# Mutations in a minibinder against a PadR family transcriptional regulator

The target is a PadR family transcriptional regulator from a Gemmatimonadota bacterium.

Target sequence: MPRPSDPRTPPLRPPVFHILLALAGQDLHGLGIADEVEKASGGALELGPATLYRSLAELSDHGLVTVLPKGPPGADPRRKYYRITEPGRELVTTEATRLAGVLEVARARSVLPRGT

Starting binder sequence: MSEETKALRKMLEDIKKKLHEDPIDASKPEERKKWADEMFKVYESDPEHADAYAELIFMVLSIMEKHGGKVSKEEIDRIADNMIAEVEEEDARQ

This is the structural model for those sequences.
Amino acid sequence: MPRPSDPRTPPLRPPVFHILLALAGQDLHGLGIADEVEKASGGALELGPATLYRSLAELSDHGLVTVLPKGPPGADPRRKYYRITEPGRELVTTEATRLAGVLEVARARSVLPRGT
Amino acid sequence: MSEETKALRKMLEDIKKKLHEDPIDASKPEERKKWADEMFKVYESDPEHADAYAELIFMVLSIMEKHGGKVSKEEIDRIADNMIAEVEEEDARQ
């Protein structure tokens, strides 16, 4: 039995981390998030519609993202846009800091060469 | 299988079926818009899953826009089948 599905528990699941990271840069609709996640992960993470929708709902339920009351001018009003919240920004910052520390260890052990 | 997963799977099957029965020229913005409006009408009576339906409709629409007139019938089928497989995989994880 996995622990209760709390997206805030480190290490963050890849969809949680990458969605928050994408939204830390700008407000986006669902496909925009999926595009940014694919780009930032170098193609390693392609979020399909079910994973994306369920992840966004879970993040919203935990107060890590919010649905904007309306999209940008010209956007179809039926399309939802998302924004990272302050708790969401704190969470992704903490996880990114943890990962940076892991990379420092990798460099110290010559798993990653300096300057790469 | 959760009730939401069943609704998503059914919708993706309906999208595939609809595009086979009434193909559109995906390179034409007006035809993509007409298709999206028709799909929203099909599911407007199910407000319980409205958010999920909207996300899926816009994802399919955005895929069509990215592929424009280069999207063949076979490519549309492949994309829909990949989405259906994802929904089934998500259901299996529960």

All structures and binding outcomes described here come from computational prediction, not from measurement.

## Step 1: Ser2Asp/Leu56Val

Ser2Asp/Leu56Val leaves the binder about as likely to bind, by the model, so the starting design remains the template (the best design so far, on which each step builds). In the N-terminal loop, Ser2 only grazes target Arg54, whereas Asp2 forms a salt bridge with it. In helix 3, the shorter Val56 gives up the packing of Leu56 on target Pro49. The gain and loss may cancel, or both may be minor.

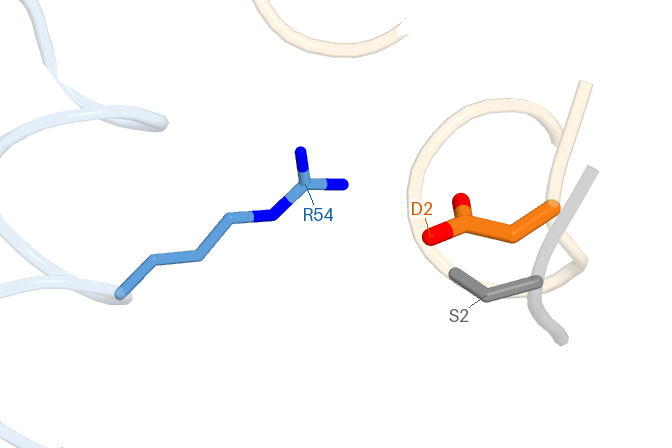
Ser2Asp beside target Arg54, with the old side chain in gray, the new one in orange and target residues in blue. Throughout, dashed lines are the polar contacts of just the one model drawn; the description keeps to bonds found in a majority of the models.

## Step 2: Asp51Ser

The calculation is indifferent to Asp51Ser, and the template stays. This helix 3 position trades a salt bridge with target Lys80 for a hydrogen bond and still packs against it, suggesting that the charge is dispensable. Binder Glu86 also loses a hydrogen bond to the backbone of target Gly48.

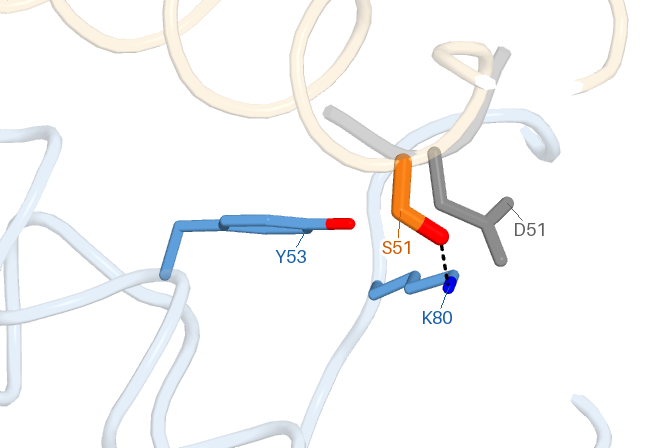
Asp51Ser with target Tyr53 and Lys80.

## Step 3: Glu55Arg

Glu55Arg is disfavored by the calculation and is dropped. In helix 3, Glu55 lies at the edge of contact with target Gly30, Leu31, Leu52 and Tyr82. The mutant cannot be placed reliably on the target, perhaps because a longer, positive side chain fits poorly there.

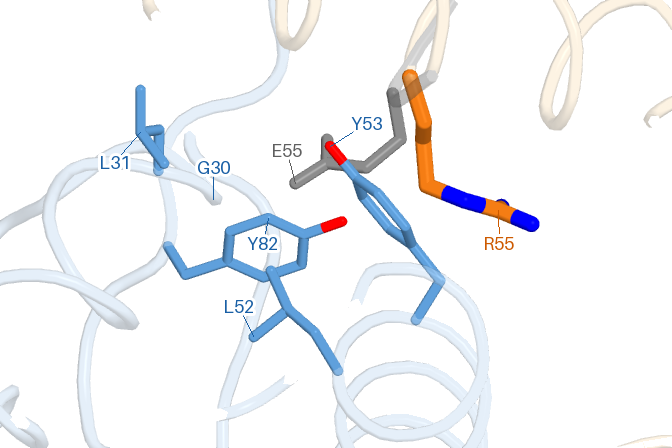
Glu55Arg near target Gly30, Leu31, Leu52, Tyr53 and Tyr82.

## Step 4: Phe58Lys/Glu86Tyr/Asp91Leu

With Phe58Lys/Glu86Tyr/Asp91Leu, the binder is far less likely to bind, by the model, and the template is kept. Phe58, in helix 3, normally rests on the target loop bearing Asp76, Arg78 and Arg79. In helix 4, Glu86 hydrogen-bonds to target Thr51 and the backbone of Gly48 and Ala50, while Asp91 scarcely reaches target Arg54. No dependable complex emerges, and the blame cannot be assigned to one mutation.

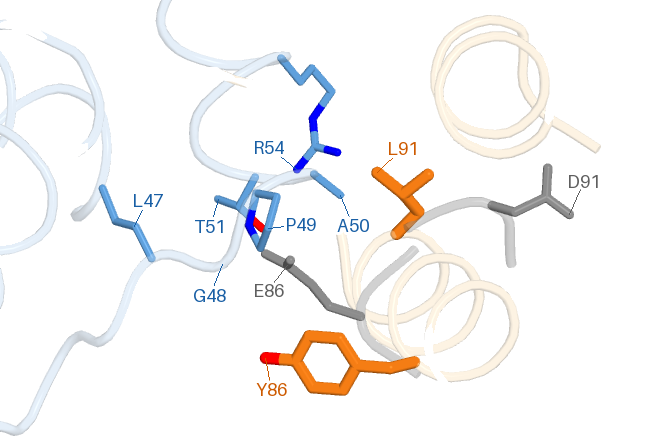
Glu86Tyr and Asp91Leu with target Leu47 through Thr51 and Arg54.

## Step 5: Ser2Asn/Phe58Leu/Glu86Gln

The calculation strongly disfavors Ser2Asn/Phe58Leu/Glu86Gln, which is discarded. Ser2 has little contact to lose, but Leu58 lacks the aromatic face that lay on the target loop, and Gln86 lacks the charge that suits the first turn of a target helix. Either could matter, although the binding mode is too uncertain to show which.

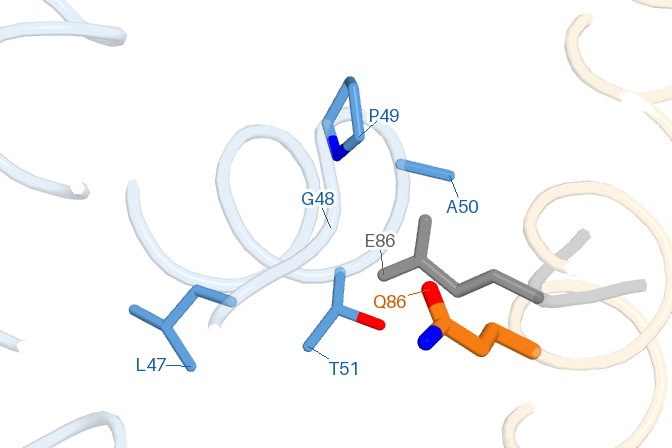
Glu86Gln beside target Leu47 through Thr51.

## Step 6: Glu90Gln

Glu90Gln makes no appreciable difference to the calculation and is not adopted. In helix 4, Gln90 keeps the hydrogen bond to target Thr51, loses packing on Ala50 and replaces the salt bridge to Arg54 with a hydrogen bond. Binder Asp91 now pairs with that arginine, possibly compensating. Binder Met59 and Ser62 lose their packing on target Leu52 and Leu31, respectively.

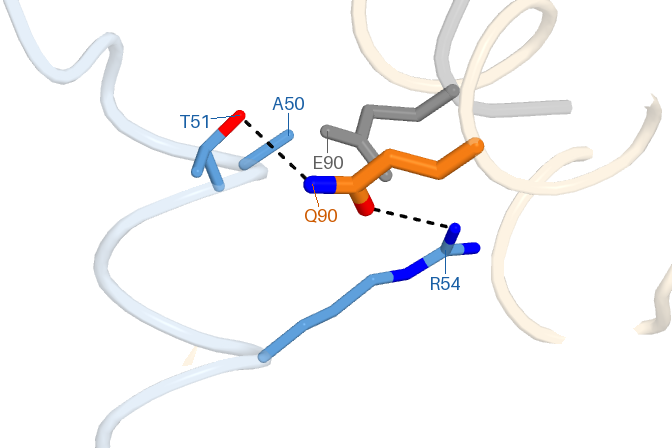
Glu90Gln with target Ala50, Thr51 and Arg54.

## Step 7: Leu56Tyr/Ser62Ile/Glu90Ile

Leu56Tyr/Ser62Ile/Glu90Ile is much less likely to bind, by the model, so the template stands. The mutations put a large ring where Leu56 meets target Pro49, remove the hydroxyl with which Ser62 in helix 3 bonds to target Arg79, and remove the polar group Glu90 offers target Thr51 and Arg54. Without a trustworthy complex, these effects cannot be separated.

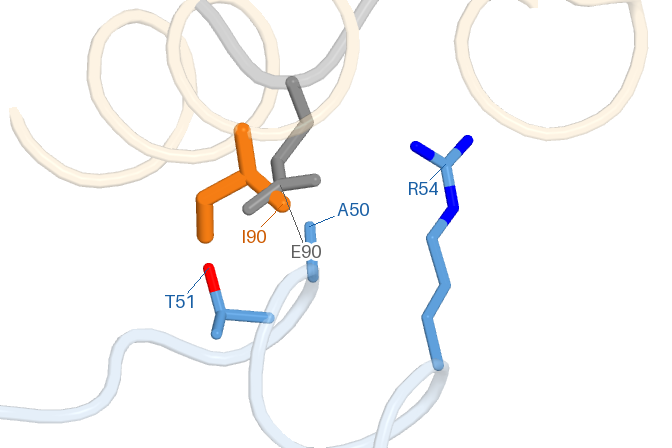
Glu90Ile near target Ala50, Thr51 and Arg54, with the variant laid onto the earlier design's pose.

## Step 8: Ala52Leu/Ile63Lys

Ala52Leu/Ile63Lys is favored by the calculation and becomes the template. Both positions lie in helix 3. Leu52 packs on target Tyr53 as alanine did, but offers the ring more nonpolar surface, while neither residue at position 63 contacts the target steadily. Binder Leu8 gains packing on target Ala50, and Ser2 a hydrogen bond to target Arg54; the Met59 contact with target Leu52 and the Glu86 bond to target Gly48 lapse. Leu52 is a plausible source of the gain, but is not tested alone.

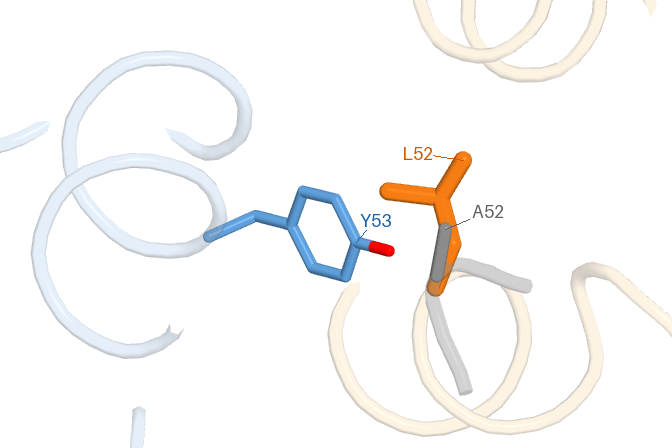
Ala52Leu against target Tyr53.

## Step 9: Asp51Ser

On the new template, Asp51Ser makes the binder more likely to bind, by the model, and is carried forward. Ser51 packs on target Lys80 without the salt bridge, and binder Ser2, Glu4 and Thr5 lose contacts with target Tyr53 and Arg54. These losses do not explain the improvement. The contrast with step 2 suggests that a mutation's value depends on its background.

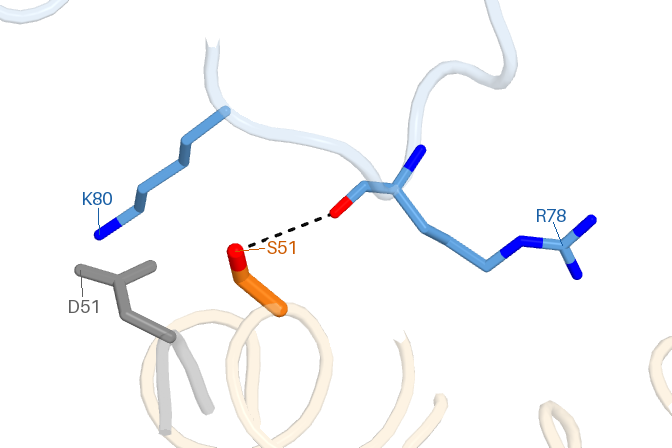
Asp51Ser with target Arg78 and Lys80.

## Step 10: Phe40Leu/Ser51Asp

The calculation disfavors Phe40Leu/Ser51Asp, and neither mutation is retained. In helix 2, Leu40 packs on target Arg78 as phenylalanine did, though without an aromatic ring. Asp51 restores the salt bridge to target Lys80 but reverses the preceding gain, so the leucine need not be responsible.

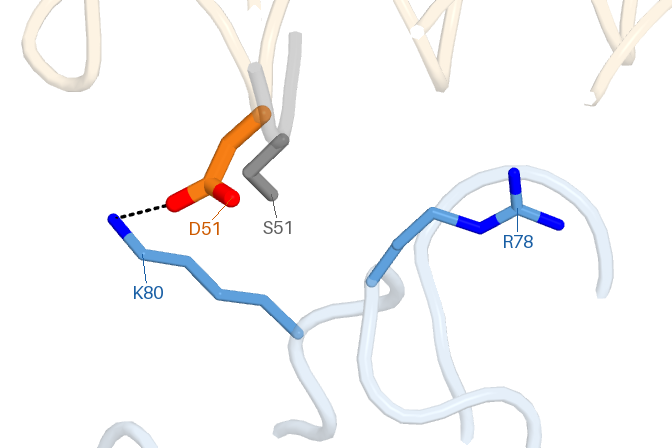
Ser51Asp with target Arg78 and Lys80.

## Step 11: Phe58Asn/Ser62Lys/Glu90Leu

Binding is far less likely, by the model, for Phe58Asn/Ser62Lys/Glu90Leu, which is set aside. Asn58 no longer packs on target Asp76 and Arg79, and Lys62 leaves target Leu31 to brush Asp35, which loses its salt bridge with binder Lys66. Leu90 still packs on target Ala50 but reaches Arg54 through a backbone hydrogen bond in place of a salt bridge. The weakened helix 3 contacts are a reasonable, unproven explanation.

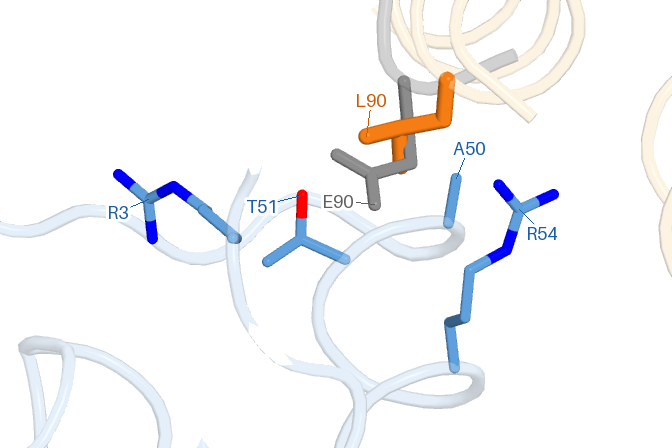
Glu90Leu with target Ala50, Thr51 and Arg54.

## Step 12: Val87Met

Val87Met is disfavored by the calculation, so valine stays. The longer side chain in helix 4 adds target Pro49 to its packing on Ala50, and binder Ser2 and Asp91 engage target Arg54. However, binder Ser62, Lys66 and Glu86 lose contacts with target Leu31, Asp35 and Gly48, respectively. The extra bulk may disturb how the helices sit.

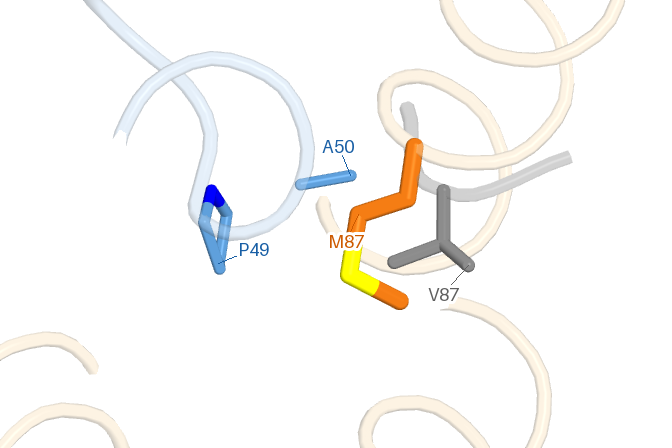
Val87Met against target Pro49 and Ala50.

## Step 13: Met59Tyr/Glu86Arg

Met59Tyr/Glu86Arg lowers the modelled likelihood of binding and is not kept. The binder shifts on the target, with position 59 in helix 3 moving from target Pro49 to Leu31. Arg86 bonds to the backbone of target Leu47, abandoning the glutamate's hydrogen bonds to Ala50 and Thr51. Charge reversal at that helix end probably contributes, although the tyrosine may too.

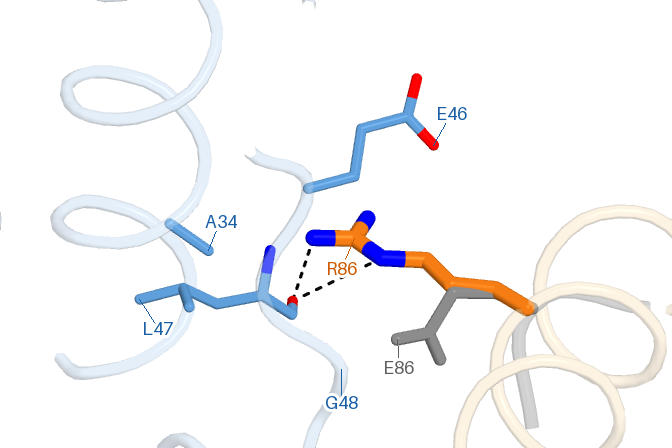
Glu86Arg near target Glu46, Leu47 and Gly48, with the old binder laid onto the new pose.

## Step 14: Ala54Leu

The calculation favors Ala54Leu, which joins the template. Ala54, in helix 3, hardly reaches target Arg78, whereas leucine packs on both Arg78 and Arg79. Arginine has a nonpolar stem beneath its charged tip, and leucine appears to fill unused space against these residues.

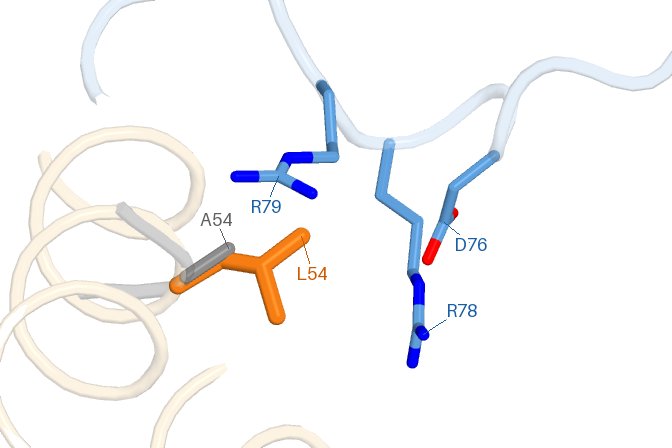
Ala54Leu with target Asp76, Arg78 and Arg79.

## Step 15: Ser51Lys/Leu54Val/Gln94Glu

Ser51Lys/Leu54Val/Gln94Glu is heavily disfavored by the calculation, leaving the template unchanged. Lys51 still packs on target Lys80 but brings like charges together, and Val54 reaches target Arg78 without Arg79. At the C terminus, Glu94 turns packing on target Arg54 into a salt bridge. Repulsion and reduced packing may outweigh that new pair.

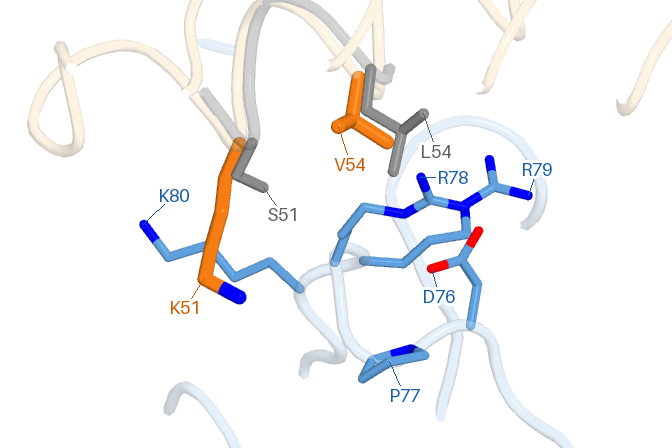
Ser51Lys and Leu54Val beside target Asp76 through Lys80.

## Step 16: Glu86Tyr

Glu86Tyr alone makes the binder far less likely to bind, by the model, and is discarded. Tyrosine packs on target Ala50, Tyr53 and Arg54, but the hydrogen bonds to Ala50 and Thr51 disappear, as do contacts made by binder Lys66, Val87 and Glu90. Backbone NH groups at the start of a helix lack partners within it, so a carboxylate probably serves this site better than added packing. The disfavored glutamine and arginine variants are consistent with this.

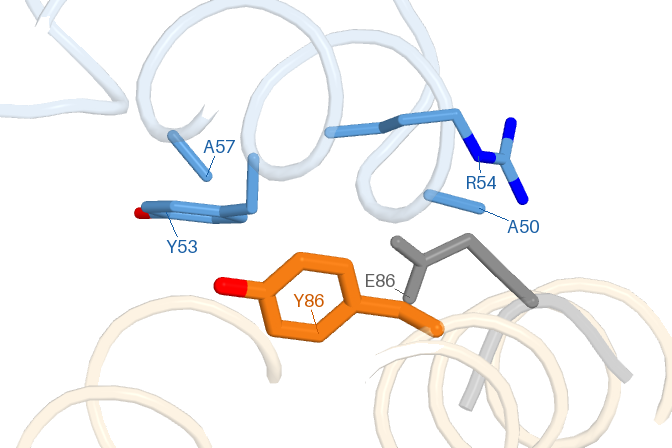
Glu86Tyr near target Ala50, Tyr53 and Arg54, with the old binder laid onto the new pose.

## Step 17: Glu90Thr

Glu90Thr is neither favored nor disfavored by the calculation, and the template holds. Thr90 packs on target Ala50 and Arg54 but loses the Thr51 contact and the salt bridge. Elsewhere, binder Thr5 bonds to target Arg54, Gln94 leaves it, and Met59 regains target Leu52. As in step 6, the charge at position 90 seems unnecessary.

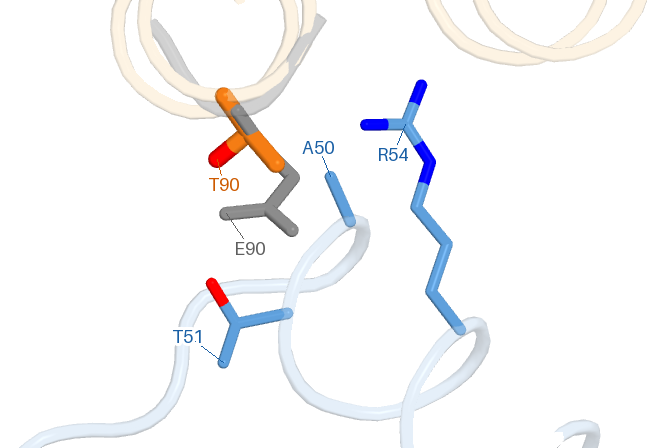
Glu90Thr with target Ala50, Thr51 and Arg54.

## Step 18: Leu56Phe

By the model, Leu56Phe is much less likely to bind, so leucine is retained. Leu56 packs on target Pro49, while the mutant has no well-defined placement. With valine tolerated in step 1 and tyrosine part of the disfavored step 7, the site seems to lack room for a ring.

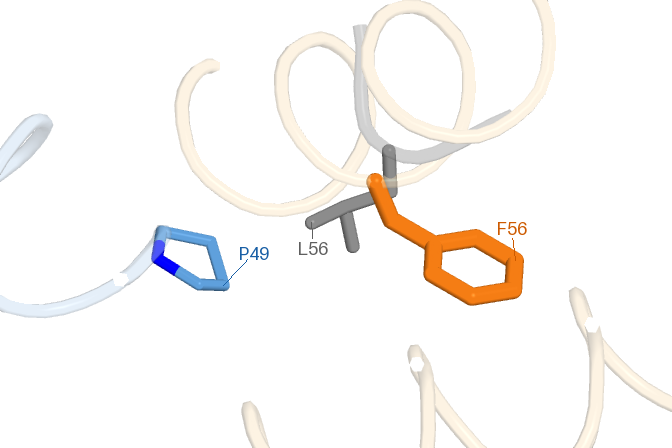
Leu56Phe beside target Pro49.

## Step 19: Met39Tyr/Ala85Arg/Glu90Ala

Met39Tyr/Ala85Arg/Glu90Ala is favored by the calculation and becomes the template. Positions 39 in helix 2 and 85 in helix 4 have no stable target contact before or after. Ala90 exchanges the glutamate's packing and salt bridge for a backbone hydrogen bond to target Arg54, and binder Leu54 loses its contact with target Arg79. The contacts do not account for the gain, and no mutation can be credited individually.

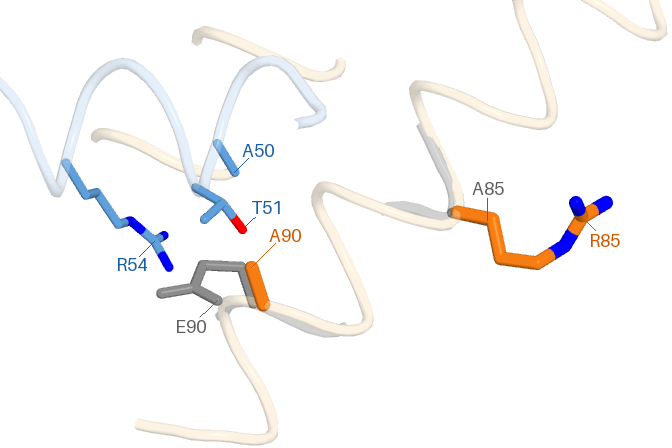
Glu90Ala and Ala85Arg with target Ala50, Thr51 and Arg54.

## The final design

The best design is that of step 19, carrying Met39Tyr/Asp51Ser/Ala52Leu/Ala54Leu/Ile63Lys/Ala85Arg/Glu90Ala. It is far more likely to bind than the starting design, by the model, and its interface is predicted with confidence.

Final binder sequence: MSEETKALRKMLEDIKKKLHEDPIDASKPEERKKWADEYFKVYESDPEHASLYLELIFMVLSKMEKHGGKVSKEEIDRIADNMIREVEEADARQ

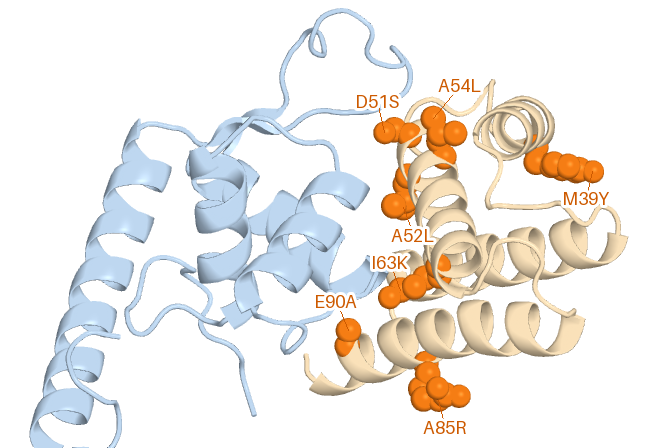
The final complex, with the target in pale blue, the binder in pale orange and side chains that differ from the start as orange spheres.

## What the predictions favor

Binder helices 3 and 4 carry most of the interface. At the start of the target helix spanning Pro49 to Arg54, the predictions favor Glu86 bonding to the backbone and Thr51, surrounded by nonpolar residues of moderate size: Leu56, Met59 and Met83 on target Pro49, Leu8 and Val87 on target Ala50, and Leu52 on target Tyr53.

Against the target's basic loop, they favor packing, with binder Phe40 and Leu54 on Arg78, Phe58 on Arg79 and a small, neutral Ser51 on Lys80. Binder Ser62 rests on target Leu31. Salt bridges complete the modelled interface, joining binder Asp37, Glu55, Lys63 and Lys66 to target Arg78, Arg79, Glu46 and Asp35, respectively. Such pairs are not automatically useful, since the best design does without those at binder positions 51 and 90.

The predictions argue against replacing Glu86, or placing a ring at binder position 56, methionine at 87 or arginine at 55. Replacing Phe58, enlarging Ser62 and putting lysine at 51 also look unfavorable, though these are seen only alongside other mutations.